# Reading a minibinder interface, swap by swap

The starting design is a 77-residue minibinder with three helices, set against a phosphomevalonate dehydratase small subunit-like domain-containing protein from Bacillota.

Target sequence: MEKITVKCKTAVYGNVRAELLWANEPMSFWGTVDPRSGVIRDNRHSLYQKNMSGKVLAFTTPKGSSGTGLIILEQIRIGCAPAAIINLRSDPVVLTGPIIAKRFYNVDIPVVNISEEDYAKLEGAKEVEFFADRDEIHVYY

Starting design: DIDEIVKELVEVMEEILGEDAKAKAKARKVMEANAAELMKEFLKNKKPNDPKLLRKLIKILRKNKRQLRQILKEAQQ

Structure prediction before any mutation:
Amino acid sequence: MEKITVKCKTAVYGNVRAELLWANEPMSFWGTVDPRSGVIRDNRHSLYQKNMSGKVLAFTTPKGSSGTGLIILEQIRIGCAPAAIINLRSDPVVLTGPIIAKRFYNVDIPVVNISEEDYAKLEGAKEVEFFADRDEIHVYY
Amino acid sequence: DIDEIVKELVEVMEEILGEDAKAKAKARKVMEANAAELMKEFLKNKKPNDPKLLRKLIKILRKNKRQLRQILKEAQQ
């Protein structure tokens, strides 16, 4: 088994380990994601037809932040939200979904930011692990 | 409750996707403003499960829904 440790900046803490769904491009949820299933329905996106439900979702940056927090909240209500999010930087207003989830639903969806260099290392990884008590992730191949 | 208002908001958001670029641009602007307002309330009040915060969030979300419904109505005329 091969594992690396990557330092991160944590926007939302939580203990999670799940399968990685990795994209080397930005993502916006409104229009791109089917909120009832978690399927990426935009045929121009590299993750087209993949399902984010229960997986670690990695994308480089938010692309137009409008509505993403609301889509994530609906996905939480339905039970098809990602388990965690990795990106280079998060738009603070996009974080409204995970913040509401933590404060009112007692559900943790970790959100971390990592460097461009470390983000590239995630290509081909199988799982990623998040921690409630430290600013690092463990990446499993 | 938050669940019902979010469900209704997302339903309207999905309907607006079927409209022209002008309607979608208006909706983006409205949703960005409302998300900023929500985040401002979160920064002011860090108490978990605070009923006062909850009431403010519901008010903001209901306003967002009314604004989006008006955009959809105008686009369909």

Binder helix 1 lies along target L70, I71, L73, E74 and R77, and joins helix 2 in surrounding target W30. Helix 2 continues across target T96, I99 and I100. The following loop hydrogen-bonds to target R103, and the leucines of helix 3 cover target F104.

All structures and binding changes here come from a prediction model's assessment of each variant, not from measurement. Each trial is compared with the running best, initially the starting design.

## Trial 1: P48V

Q: What happens when valine replaces P48, in the binder loop between helices 2 and 3?

A: Predicted binding is sharply reduced. The proline only grazes target R103, yet the variant has no reliable placement on the target. Direct contacts do not explain this. Proline's ring restricts the backbone, so it may hold the loop in shape.

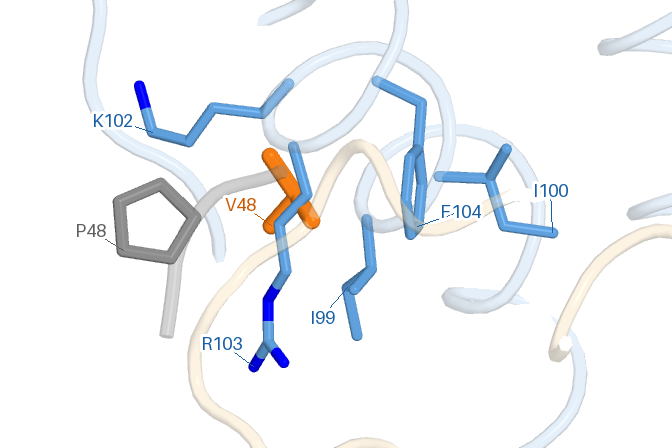
P48V laid onto the earlier pose, with the old side chain gray, the new one orange, and target I99, I100, K102, R103 and F104 blue. Throughout, dashed lines are the polar contacts of just the one model drawn; the text follows the consensus of the predictions, so the two can differ.

## Trial 2: E14D

Q: Aspartate keeps the charge of E14 in binder helix 1 but is a carbon shorter. How does it fare?

A: It underperforms in silico. E14 rests against target P35 and forms a salt bridge with target R41, whereas D14 gives up both and pairs with target R36. The new pairing apparently does not compensate, suggesting that reach matters as well as charge.

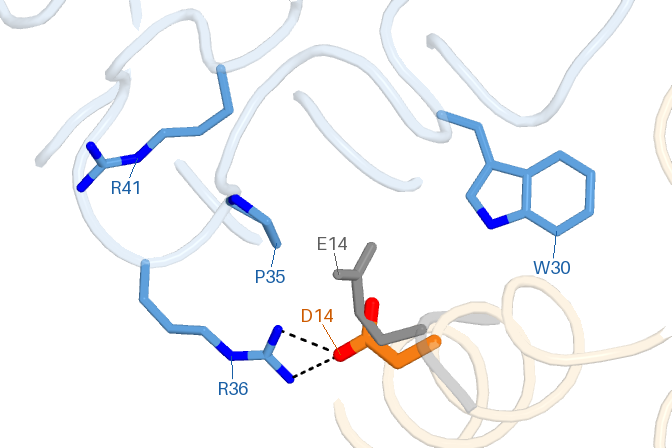
E14D beside target W30, P35, R36 and R41.

## Trial 3: K46Q

Q: What follows when the binder loop's positive K46 becomes a neutral glutamine?

A: The modelled interface deteriorates markedly. Lysine and glutamine each make only glancing contact with target R103, so the contacts leave this large drop unexplained.

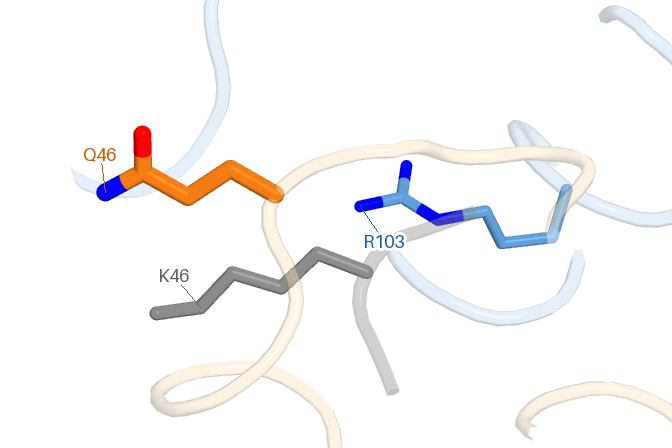
K46Q near target R103.

## Trial 4: R28E

Q: How does the design respond when R28 in binder helix 2 becomes the oppositely charged glutamate?

A: Predicted binding is greatly reduced. R28 lies against target W30, while the glutamate variant cannot be positioned with confidence. Arginine's long, positive side chain suits an aromatic ring, and a shorter, negative one is probably a poorer partner.

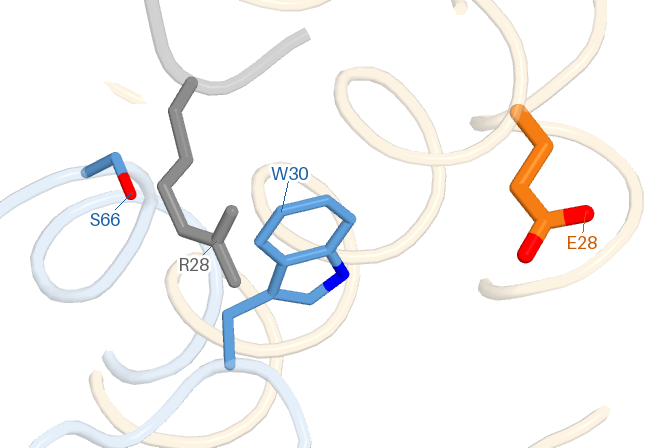
R28E overlaid on the earlier pose, with target W30 and S66.

## Trial 5: L38T

Q: Farther along binder helix 2, what does exchanging L38 for the smaller, polar threonine do?

A: The variant underperforms badly in silico. The leucine sits against target T96, and with threonine no dependable pose emerges. Threonine offers less nonpolar surface and is less suited to a helix, and either property could contribute.

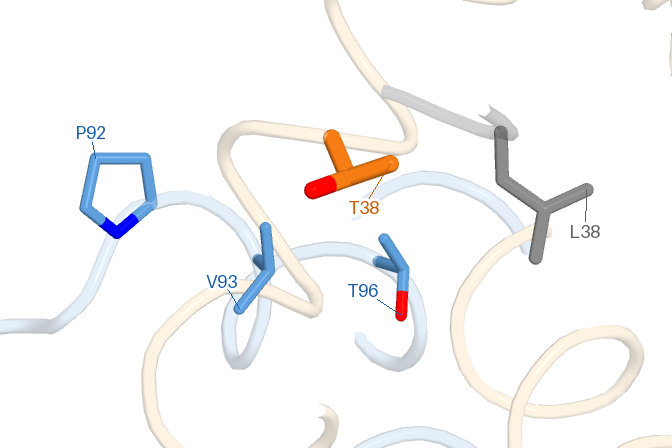
L38T placed on the earlier pose, near target P92, V93 and T96.

## Trial 6: V6F

Q: What if V6 in binder helix 1 grows into a phenylalanine?

A: The modelled interface deteriorates severely. Valine nestles against target L73 and E74, but the variant's binding arrangement is uncertain. A likely reason is that the facing helices leave too little room for an aromatic ring.

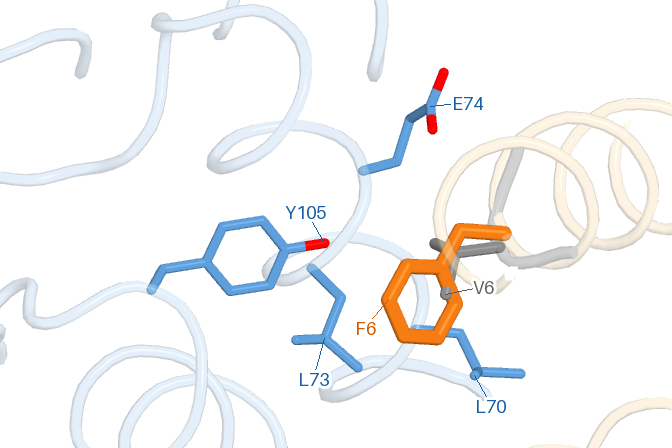
V6F with target L70, L73, E74 and Y105.

## Trial 7: E14W

Q: Back at binder position 14, how does a large, uncharged tryptophan compare with glutamate?

A: Predicted binding is strongly reduced. W14 still meets target P35, and binder I2 gains packing against target Y105, but the salt bridge to target R41 disappears. Both swaps at this position lose that bridge, which suggests it is valuable.

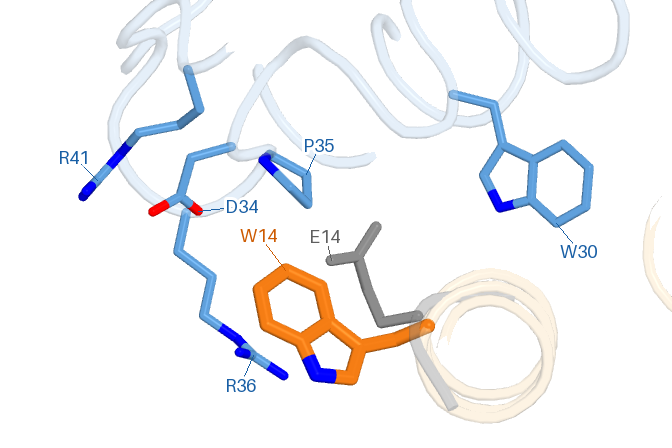
E14W among target W30, D34, P35, R36 and R41.

## Trial 8: I2W

Q: Near the start of binder helix 1, what comes of turning I2 into tryptophan?

A: It underperforms by a wide margin in silico. Isoleucine just brushes target Y105, and the tryptophan variant yields no trustworthy pose. Its broad, rigid rings may be too bulky for this spot.

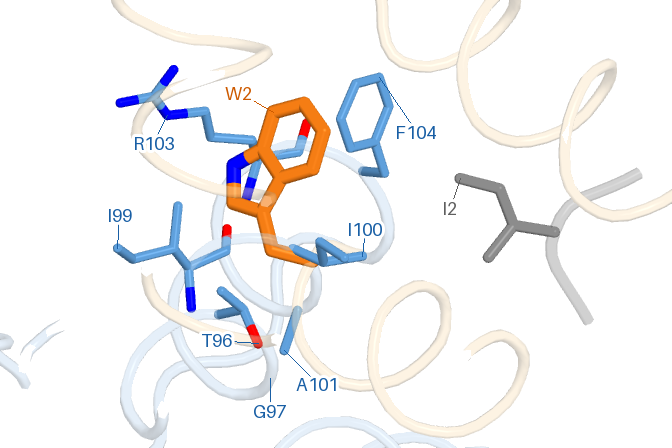
I2W superimposed on the earlier pose, with target residues including T96, I100, R103 and F104.

## Trial 9: M31K

Q: Lysine is long and flexible like methionine, but charged. What does it do in place of M31 in binder helix 2?

A: Predicted binding is much reduced. M31 fits against target W30, S66 and G67, whereas the lysine variant has no well-defined placement. Burying a charge on this uncharged patch would plausibly be costly.

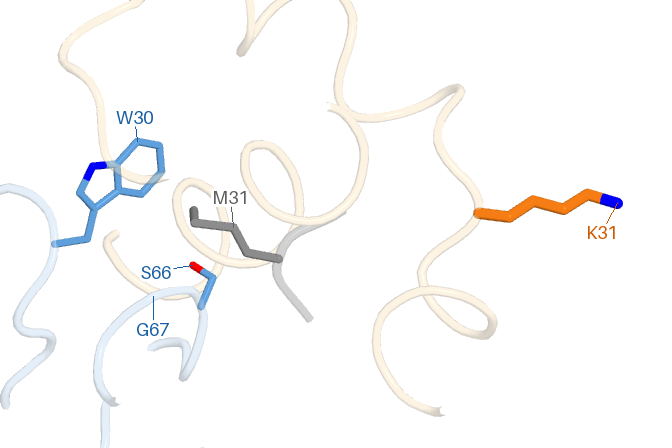
M31K laid onto the earlier pose beside target W30, S66 and G67.

## Trial 10: I2L

Q: How does the design fare when I2 in binder helix 1 becomes its isomer, leucine?

A: Predicted binding is improved. Where isoleucine scarcely reaches target Y105, leucine packs against it. Branching farther from the backbone seems to bring nonpolar surface to the ring without tryptophan's bulk. I2L is carried forward in the running best.

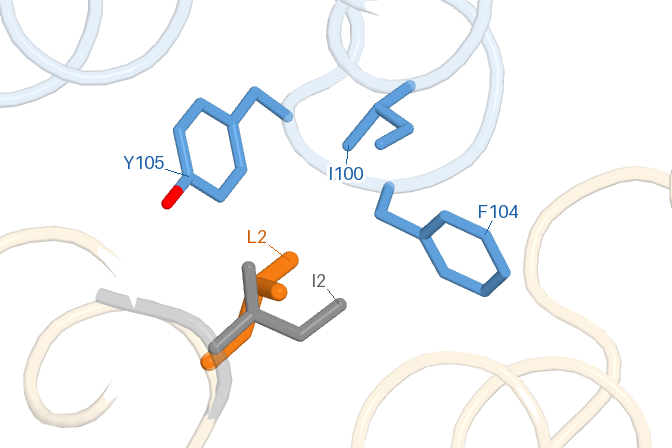
I2L with target I100, F104 and Y105.

## Trial 11: A35W

Q: What results when the small A35, midway along binder helix 2, becomes tryptophan?

A: The modelled interface deteriorates sharply. Alanine hardly touches target T96, while tryptophan presses against target G69, L70 and T96 and hydrogen-bonds to that threonine. However, binder R28 loses its packing on target W30. The bulky ring may shift helix 2, so that new local contacts come at the expense of the wider fit.

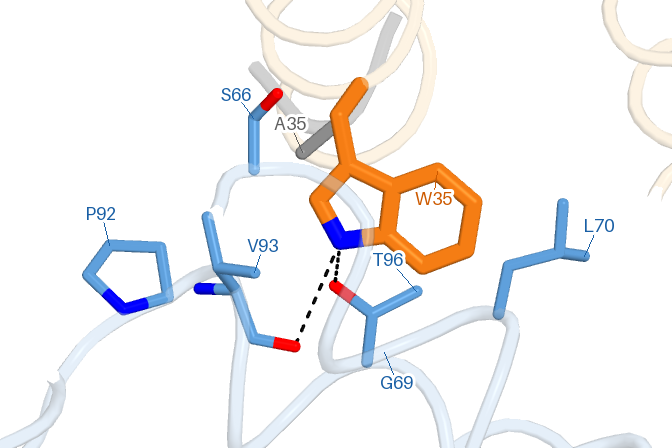
A35W amid target residues including G69, L70, V93 and T96.

## Trial 12: D3P

Q: What does proline do in place of the acidic D3, in the first turn of binder helix 1?

A: It outperforms the running best in silico. Aspartate contacts target R77 and Y105, hydrogen-bonding to the tyrosine, and proline keeps only the tyrosine packing. Meanwhile binder V6 gains target L70, and binder K7 meets target E74, though it lies near the like-charged target R77.

Proline is usually tolerated in a helix's first turn, and a nonpolar residue here may suit the neighbouring aromatic ring. D3P joins I2L in the running best.

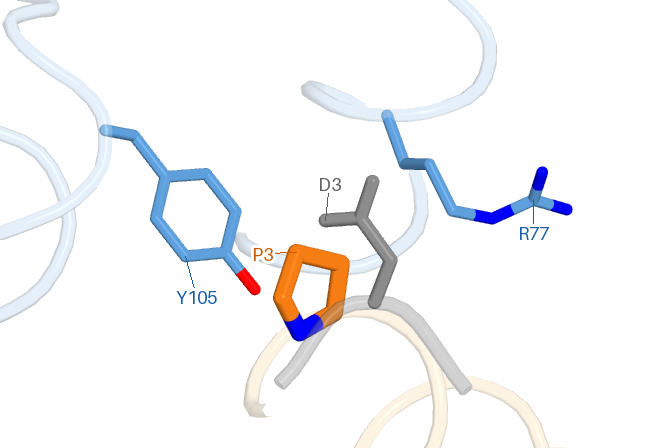
D3P next to target R77 and Y105.

## Trial 13: M13T and D50W

Q: What is the joint effect of threonine at M13 in binder helix 1 and tryptophan at D50 in the binder loop?

A: Predicted binding is heavily reduced. M13 packs against target W30, G67, L70 and I71 and makes a backbone hydrogen bond to that tryptophan, while D50 merely skims target F104. The variant cannot be placed reliably. Losing methionine's nonpolar reach is a plausible cause, but neither swap is tested alone.

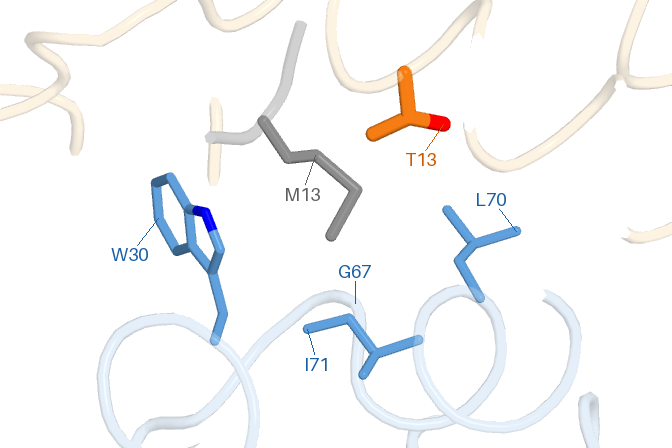
M13T overlaid on the earlier pose, with target W30, G67, L70 and I71.

## Trial 14: V6L and A27V

Q: What if two nonpolar binder residues grow slightly, V6 to leucine in helix 1 and A27 to valine in helix 2?

A: The pair greatly underperforms in silico. V6 lies against target L70, L73 and E74, and A27 against target W30. With both enlarged, no convincing pose remains. Crowding at position 6 would agree with V6F, although A27V could also be responsible.

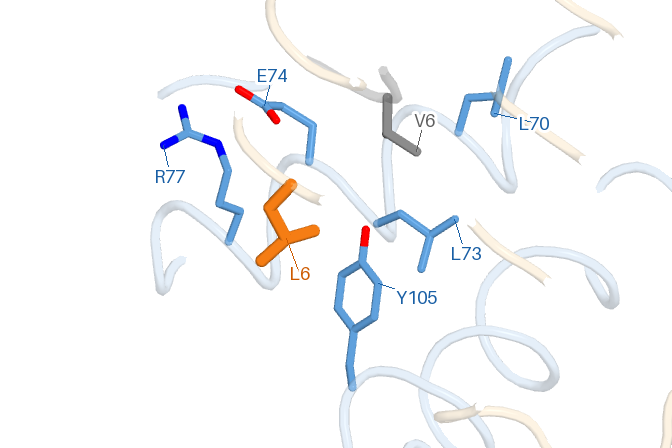
V6L set on the earlier pose, with target L70, L73, E74, R77 and Y105.

## Trial 15: P3M

Q: How does flexible methionine compare with the proline now at binder position 3?

A: Predicted binding is essentially unchanged. Methionine keeps proline's contact with target Y105 and adds target L73 and R77. Binder L2 trades target F104 for I100, and binder F42 and N49 regain backbone hydrogen bonds to target R103. Against that, binder V6 loses target L70 and binder K7 loses target E74.

These shifts appear to cancel, suggesting that proline's ring is not essential. The running best keeps P3.

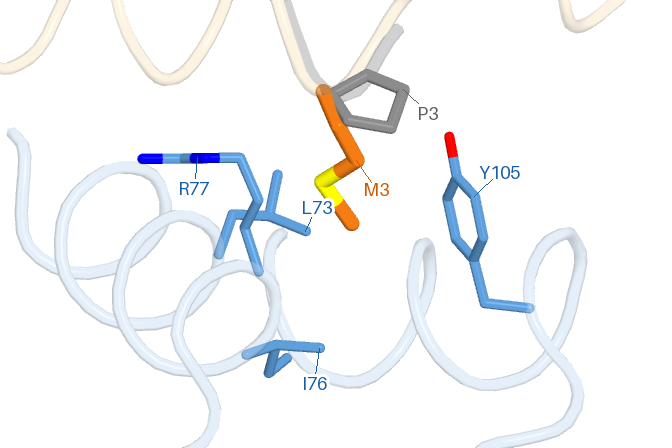
P3M alongside target L73, I76, R77 and Y105.

## Trial 16: K22E and F42L

Q: In binder helix 2, what happens when K22 becomes glutamate and the aromatic F42 becomes leucine?

A: The modelled interface improves. Position 22 has no lasting contact with the target in either form. L42 retains phenylalanine's packing on target I99, I100 and R103, exchanges target F104 for T96, and makes a backbone hydrogen bond to target R103. That arginine also gains packing from binder K46 and a backbone-to-backbone hydrogen bond with binder N49.

The smaller leucine may help the loop settle, but P3M restores similar hydrogen bonds without a net benefit, and an indirect effect of K22E cannot be excluded. Both swaps are carried forward.

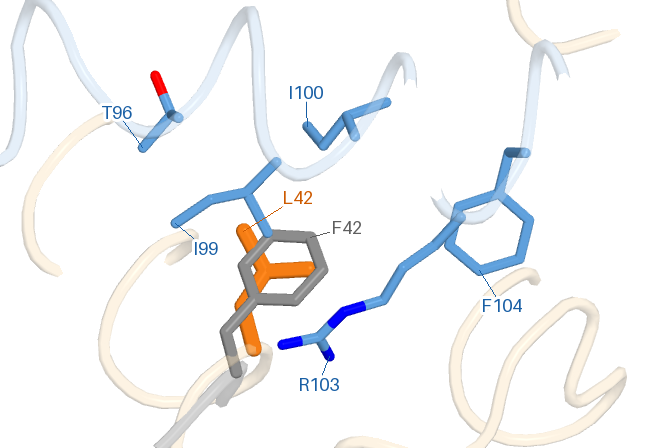
F42L with target T96, I99, I100, R103 and F104.

## Trial 17: L17I and K47S

Q: What comes of pairing isoleucine at L17 in binder helix 1 with serine at K47 in the binder loop?

A: The variant performs about the same in silico. Isoleucine rests on target W30 and G31 just as leucine does, and position 47 stays at the fringe of target R103. The preserved contacts fit the neutral result, and neither swap is kept.

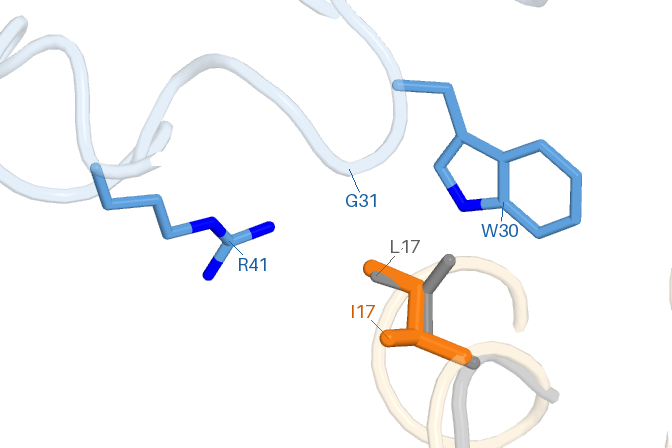
L17I near target W30, G31 and R41.

## The design with I2L, D3P, K22E and F42L

The overall best carries these four swaps. It far outperforms the starting design in silico, and its interface is predicted with confidence.

Final design: DLPEIVKELVEVMEEILGEDAEAKAKARKVMEANAAELMKELLKNKKPNDPKLLRKLIKILRKNKRQLRQILKEAQQ

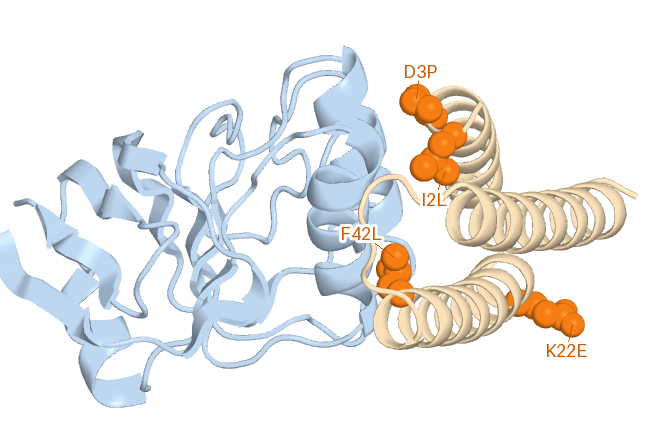
The final complex, with the target pale blue, the binder pale orange, and the side chains changed by I2L, D3P, K22E and F42L as orange spheres.

## What this target wants from a binder

The predictions favor closely fitted nonpolar side chains along binder helix 1: leucine at position 2 against target F104 and Y105, proline or methionine at 3, and a compact valine at 6 against target L70, L73 and E74. Around target W30, they favor keeping binder M13 and M31, with leucine or isoleucine at 17. Glutamate at 14 supplies the charge and reach for target R41. Arginine is preferred over glutamate at 28, which ends up making a backbone hydrogen bond to target S66.

The target helix from P92 to Y105 is met by a small alanine at binder position 35, methionine at 39, leucine at 42 (tested only with K22E) and the leucines of helix 3. Binder L38 is also best retained, as are K46 and P48 in the loop beside target R103.

The predictions disfavor aromatic bulk at binder positions 2, 6, 14 and 35, lysine at 31, and swaps that give up the salt bridge to target R41.